# A helical minibinder against Pseudomonas glutathione S-transferase

The starting design was an 85-residue, three-helix minibinder modelled against glutathione S-transferase from Pseudomonas.

Target sequence: MPGGLDQRLRALRLIGLGLVACEKSVQIYYERTLRPAHVQFEPWVERVEEQLAAAYSALERELEMQPLKTDGSIAQDGITLAVAWSFTNLVVPEQVEAGRFPRISEFTEYAEGLGVFVDTPIE

Starting binder: SDYKKMIELVNKAQELIKELKSMDLSKLSKEDQEQFYIFAEEIEEIRKGIENGELSSEKDPLLVIAILKIIVPFLAILIEELENQ

A model of the two together, with the target as the first chain:
Amino acid sequence: MPGGLDQRLRALRLIGLGLVACEKSVQIYYERTLRPAHVQFEPWVERVEEQLAAAYSALERELEMQPLKTDGSIAQDGITLAVAWSFTNLVVPEQVEAGRFPRISEFTEYAEGLGVFVDTPIE
Amino acid sequence: SDYKKMIELVNKAQELIKELKSMDLSKLSKEDQEQFYIFAEEIEEIRKGIENGELSSEKDPLLVIAILKIIVPFLAILIEELENQ
Repeated sequence: MPGGLDQRLRALRLIGLGLVACEKSVQIYYERTLRPAHVQFEPWVERVEEQLAAAYSALERELEMQPLKTDGSIAQDGITLAVAWSFTNLVVPEQVEAGRFPRISEFTEYAEGLGVFVDTPIE
Repeated sequence: SDYKKMIELVNKAQELIKELKSMDLSKLSKEDQEQFYIFAEEIEEIRKGIENGELSSEKDPLLVIAILKIIVPFLAILIEELENQ
């Protein structure tokens, strides 16, 4: 039915972008919290921040073009997106503003209300 | 601590995997069945890394936690789908 190769490729793209967002969030977090200020390398941090913002911008655009379902269901791509967003907000909240990525924020609120996330809180 | 949280999430994932292995997975889509086995193998690798002390040298503990927070709800959804069949 629908969801052949094109839908699988799209799902994999969303998953990949979400995982990149997780990775970039961790990189910023460790540089800012675990390295003394005088050894932090600002040009590298700025590059990682740009990559994180680019990942979320791409995710936001994907949701603009084809929203994820909010009918009580969720699949691997939606799980990855919601976890990534919540994870970034947990570890480096200064890197994201809810108003900047409203579709991601709205979808994540939907996801976090699902029973699977209530029983397995992201925090 | 991150280490303690990783163990907690791995234990939860293992519990769900054991439950799923006792169920008839043929009612899941082929993609979900394949993804289940991929995640089950990944959980075993993470568990071994924790036991061997290898996670701190090759994997970022915080990133592993994020990955586990993706795997656990996925496994829970598979159980819910099978129970609603």

Binder helix 3 supplied most of the interface. Its early turns lay against target V26, Y29, Y30 and F87, its middle crossed target I79, T80 and V83, and its later turns reached target V116 and F117. Helices 1 and 2 added contacts at the edges.

Structures and outcomes were computed rather than measured, with each mutant judged by how its predicted interface scored. Every mutant was built on the current lead, the best binder so far, and compared with it.

## Along helix 3

The first mutant combined P73->I and I77->A. Binder P73 had rested on target I79, V116 and F117, and binder I77 on target I74 and V116. The pair was predicted to boost binding and became the current lead. I73 kept the proline's partners and added target T120, while A77 only grazed the target. Replacing a mid-helix proline may have steadied the helix and filled more space, though neither mutation was tested alone.

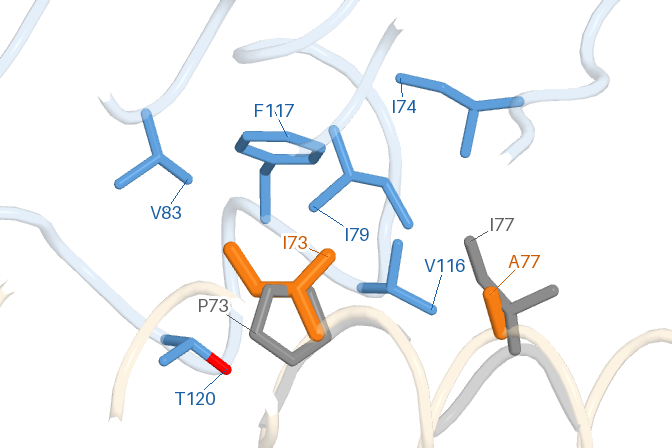
P73->I and I77->A near target I74, I79, V116 and F117, with old side chains gray, new ones orange and target residues blue. The close-ups each come from a single predicted structure, whose polar contacts are dashed; some don't hold up in repeat predictions, and the text doesn't count them.

Next came D60->R, P61->I and L62->F. Binder D60 had contacted target V26 and Y30, P61 had brushed target Y30, and L62 had sat among target Y29, Y30 and F87. This mutant was far inferior by the score. It could not be placed reliably on the target, so no contacts explained the loss.

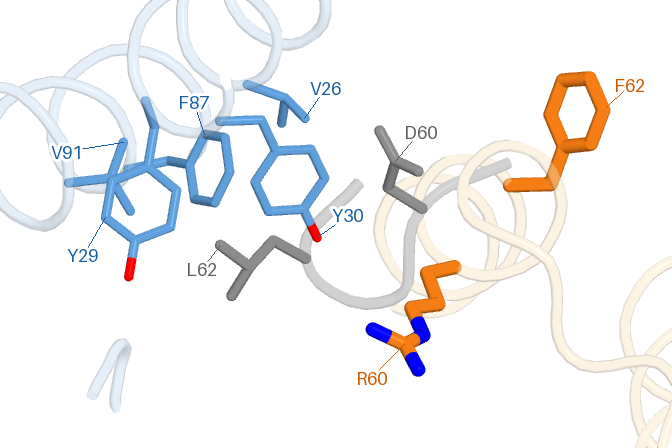
L62->F and D60->R, overlaid on the current lead's pose, beside target V26, Y29, Y30 and F87.

L62->F was then combined with S29->F and A66->W. Binder S29 lay in a loop without stable target contact, while L62 and A66 both leaned on target F87. The combination was computed to be unfavorable. F29 stayed unengaged, F62 traded target Y30 for V91, and W66 spread over target V83, F87 and L90. Binder D60 lost target V26, suggesting that the added bulk shifted the helix.

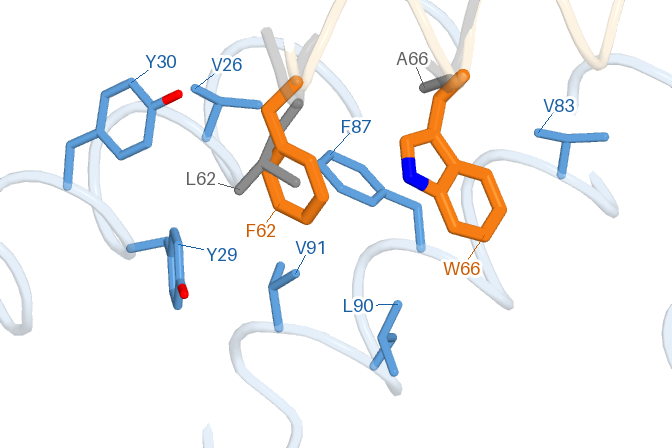
L62->F and A66->W with target Y29, V83, F87, L90 and V91.

## Around target Q76 and V116

Another mutant carried E31->Q, F74->L and E80->D. Binder F74 had covered target Q76 and I79, E80 had skimmed target V116, and E31 had no consistent partner in the current lead. These mutations were expected to hurt badly. L74 and D80 kept their predecessors' partners and Q31 grazed target R8, but binder Q35 lost target Q76. The aromatic ring may have supported packing there better than leucine could.

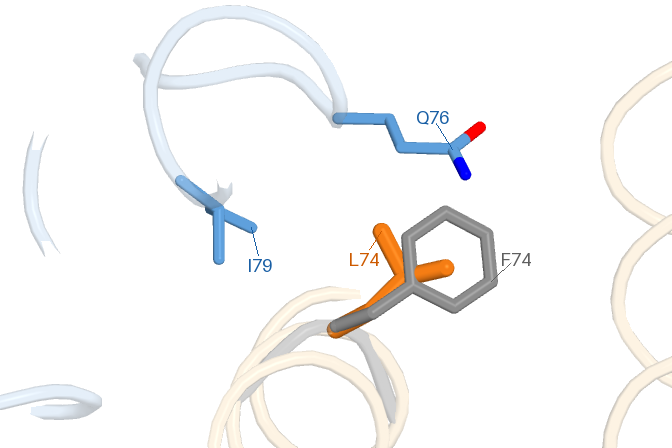
F74->L beside target Q76 and I79.

F74->T and A76->F changed that same ring and a binder alanine resting on target V116. Binding was predicted to diminish. Binder F76 reached target D119 as well as V116, whereas T74 hardly met target Q76 and I79. A short, polar threonine probably left this patch poorly covered.

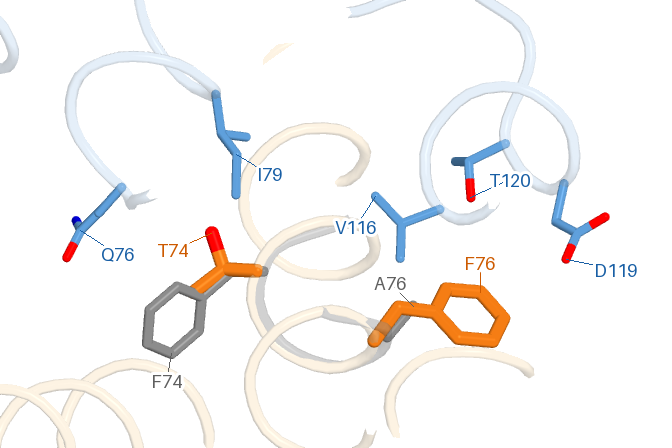
A76->F and F74->T with target Q76, I79, V116 and D119.

## The edges and the central patch

K5->F, D60->A and L62->T altered a light contact with target E123 and the binder's packing around target V26, Y29, Y30 and F87. The result was computed to be strongly unfavorable. No dependable bound arrangement emerged. Shortening two side chains at the target's aromatic patch was a plausible but unconfirmed cause.

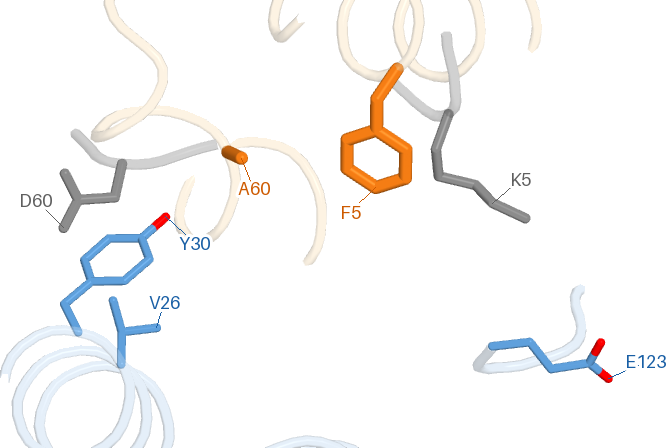
K5->F and D60->A, superimposed on the current lead's pose, near target V26, Y30 and E123.

E31->M and I70->Q replaced the unengaged binder glutamate and an isoleucine seated on target T80 and V83. By the score, the mutant was inferior. M31 brushed target R8 and A11. Q70 kept target V83 and hydrogen-bonded to target Q76 and T80, while binder Q35 lost its contact. The new bonds may not have repaid the cost of taking an amide out of water.

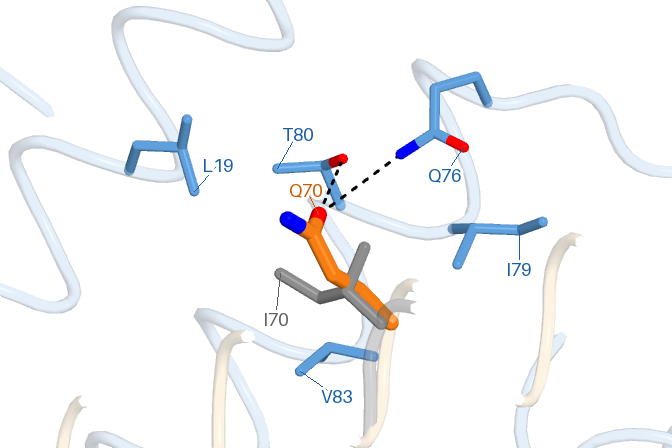
I70->Q among target L19, Q76, T80 and V83.

The next mutant joined L9->I, E31->Q and V72->P. Binder V72 had pressed against target T120, which binder L9 touched lightly; E31 had no stable partner. A large drop in binding was predicted. Q31 gained target R8, but I9 lost contact and P72 only skimmed target T120. Proline lacks a backbone amide hydrogen and may have distorted this turn of the helix.

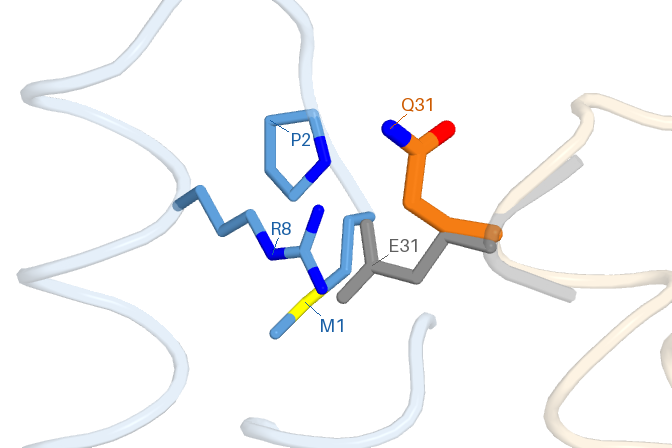
E31->Q near target M1, P2 and R8.

L63->I, I70->L and V72->E followed. Binder L63 had met target C22 and E23, I70 target T80 and V83, and V72 target T120. The set was expected to hurt substantially. Yet all those contacts survived, I63 added target V26, and E72 hydrogen-bonded to target T120. The contacts did not explain the result, though altered branching or a partly buried charge could have contributed.

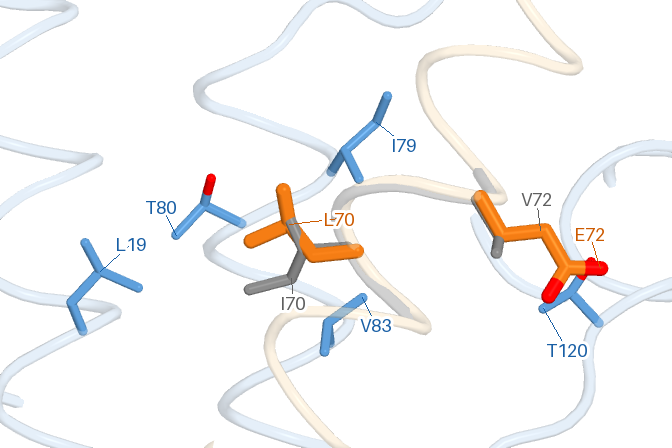
I70->L and V72->E with target T80, V83 and T120.

I73->V and E80->Q changed the binder isoleucine lying against target I79, V116, F117 and T120, and the glutamate at the edge of target V116. The score was essentially unchanged, and the current lead was retained. V73 lost target T120, while Q80 settled against target V116. Either both changes mattered little or they offset each other.

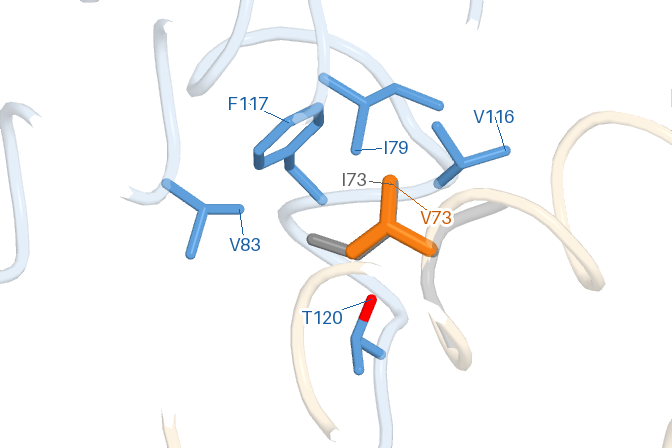
I73->V beside target I79, V116, F117 and T120.

A66->G and I70->N replaced the binder's contacts with target F87 and with target T80 and V83, respectively. The pair was computed to be highly unfavorable. G66 lost target F87 and only grazed V83; N70 hydrogen-bonded to target T80 but gave up the isoleucine's packing. Lost nonpolar contact and glycine's flexibility were both likely costs.

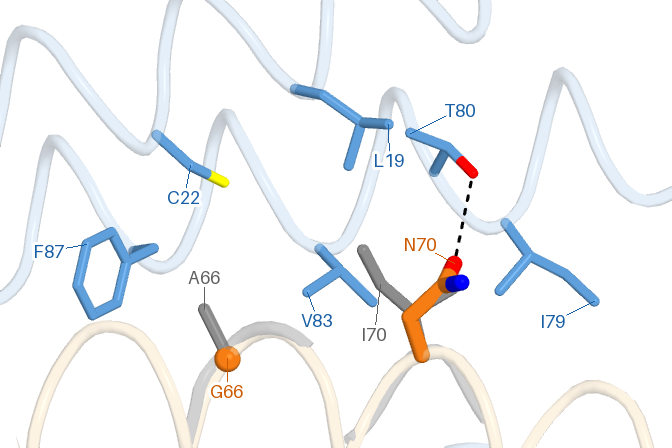
I70->N and A66->G with target T80, V83 and F87.

## The target's C-terminal tail and its neighbors

K59->I, P61->Q and K69->R came together. Binder K59 had lacked a steady partner, P61 had brushed target Y30, and K69 had touched target I122 and hydrogen-bonded to the backbone of target P121. This mutant was superior by the score, and all three mutations passed into the current lead.

I59 took over target V26 and Y30 from binder D60, while Q61 made no lasting contact. R69 formed a salt bridge with target E112, hydrogen-bonded to the backbone of target T120, and lay against target V83, P121 and I122. Binder K5, E31 and E58 also gained polar contacts with target P121, R8 and Y29, respectively. Arginine's reach, a nonpolar partner for the tyrosine ring and the removal of a proline could each have contributed.

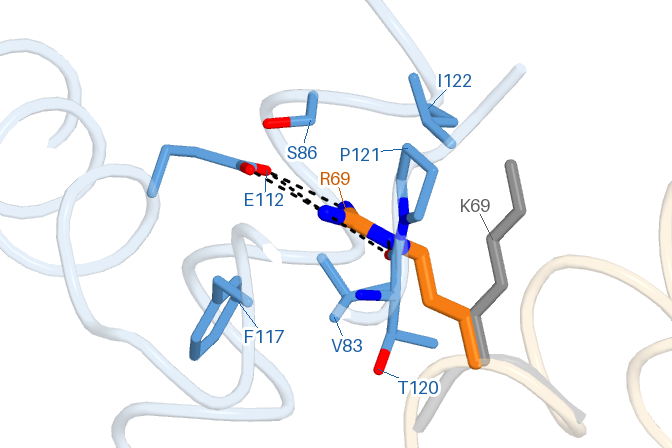
K69->R among target V83, E112, T120, P121 and I122.

K5->R and L63->V were made on this new lead, where binder K5 bonded to the backbones of target P121 and E123, and L63 met target C22 and V26. Little change in binding was predicted, and neither was kept. R5 retained only target P121, V63 only target V26, and binder E31 lost its salt bridge. The lost contacts therefore seemed dispensable.

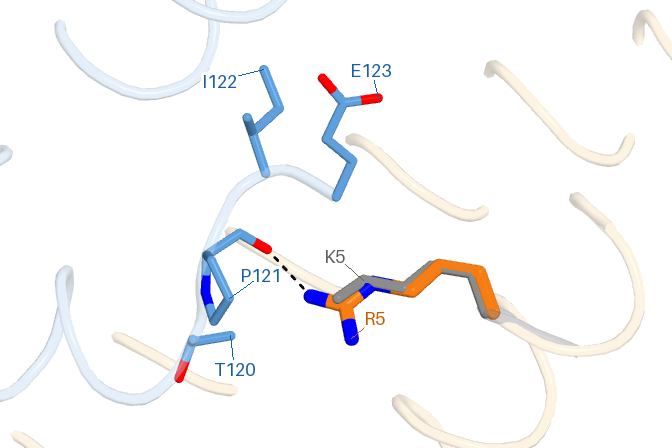
K5->R alongside target T120, P121, I122 and E123.

## From target V83 to Y30

I70->V and I73->M changed the binder isoleucines that covered target T80 and V83, and target I79, V116, F117 and T120. Together they were predicted to diminish binding sharply. The mutant's placement was too uncertain to read contacts from. Shrinking one central side chain while lengthening another may have spoiled the fit.

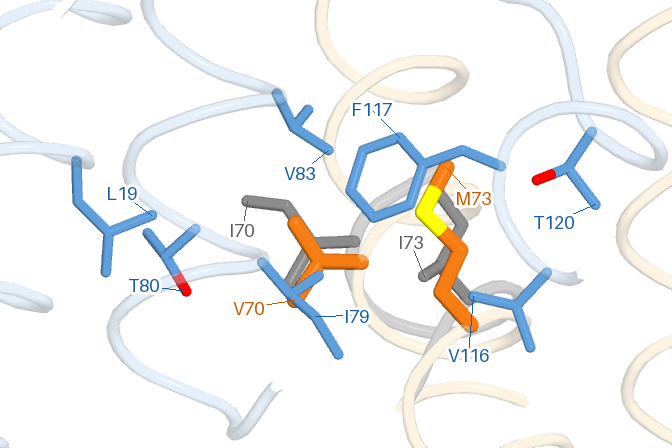
I73->M and I70->V with target I79, T80, V83, V116 and F117.

E58->P and A66->P replaced a binder glutamate that bonded to target Y29 and touched L34, and the alanine on target F87. The pair was computed to be about neutral and was not adopted. P58 lost the hydrogen bond, but P66 kept target F87 and added C22. Binder L62 and I70 also gained target V26 and I79, so extra packing may have offset proline's usual cost in a helix.

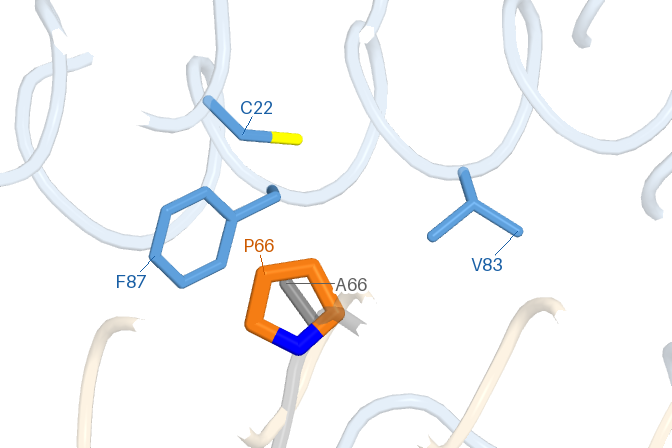
A66->P near target C22, V83 and F87.

I59->M and L63->H altered two binder residues that shared target V26 and also touched target Y30 and C22, respectively. They were expected neither to help nor to hurt, and the current lead stood. M59 met target Q27 and Y30, while H63 met target E23 and V26. This edge apparently accepted more than one way of being covered.

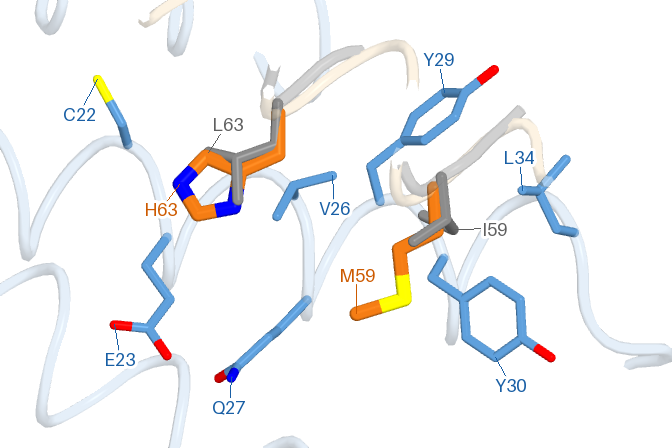
I59->M and L63->H with target C22, E23, V26, Q27 and Y30.

## The whole interface

The best design carried K59->I, P61->Q, K69->R, P73->I and I77->A. It was far superior to the start by the score, and its interface was predicted with confidence.

Final binder: SDYKKMIELVNKAQELIKELKSMDLSKLSKEDQEQFYIFAEEIEEIRKGIENGELSSEIDQLLVIAILRIIVIFLAALIEELENQ

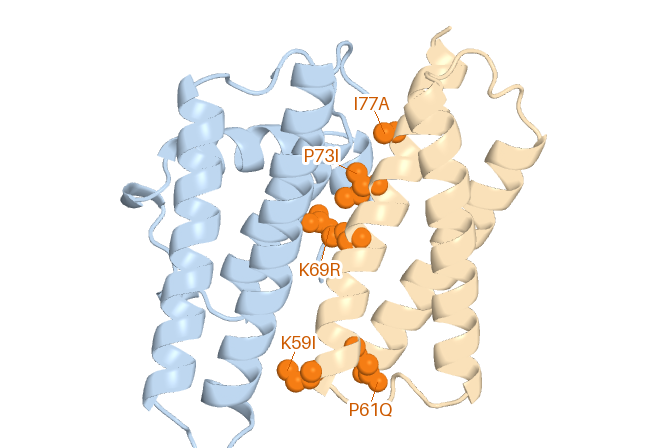
The final complex, with the target pale blue, the binder pale orange and side chains that differ from the start as orange spheres.

The predictions favored a largely nonpolar face on binder helix 3: leucine at 62 against target Y29 and F87, isoleucine at 70 on target T80 and V83, valine at 72 on target T120, isoleucine or perhaps valine at 73 by target V116 and F117, and phenylalanine at 74 over target Q76 and I79. They also favored a nonpolar residue at 59 beside target Y30, and arginine at 69 linking target E112 to the target's tail. Binder positions 5, 58 and 63 appeared more forgiving.

The predictions argued against replacing binder I70, even with similar or hydrogen-bonding residues, and against shrinking F74. They also disfavored phenylalanine or threonine at 62, glycine or tryptophan at 66, and proline or glutamate at 72. Every mutant carried several mutations, so each of these preferences remained an inference from combinations.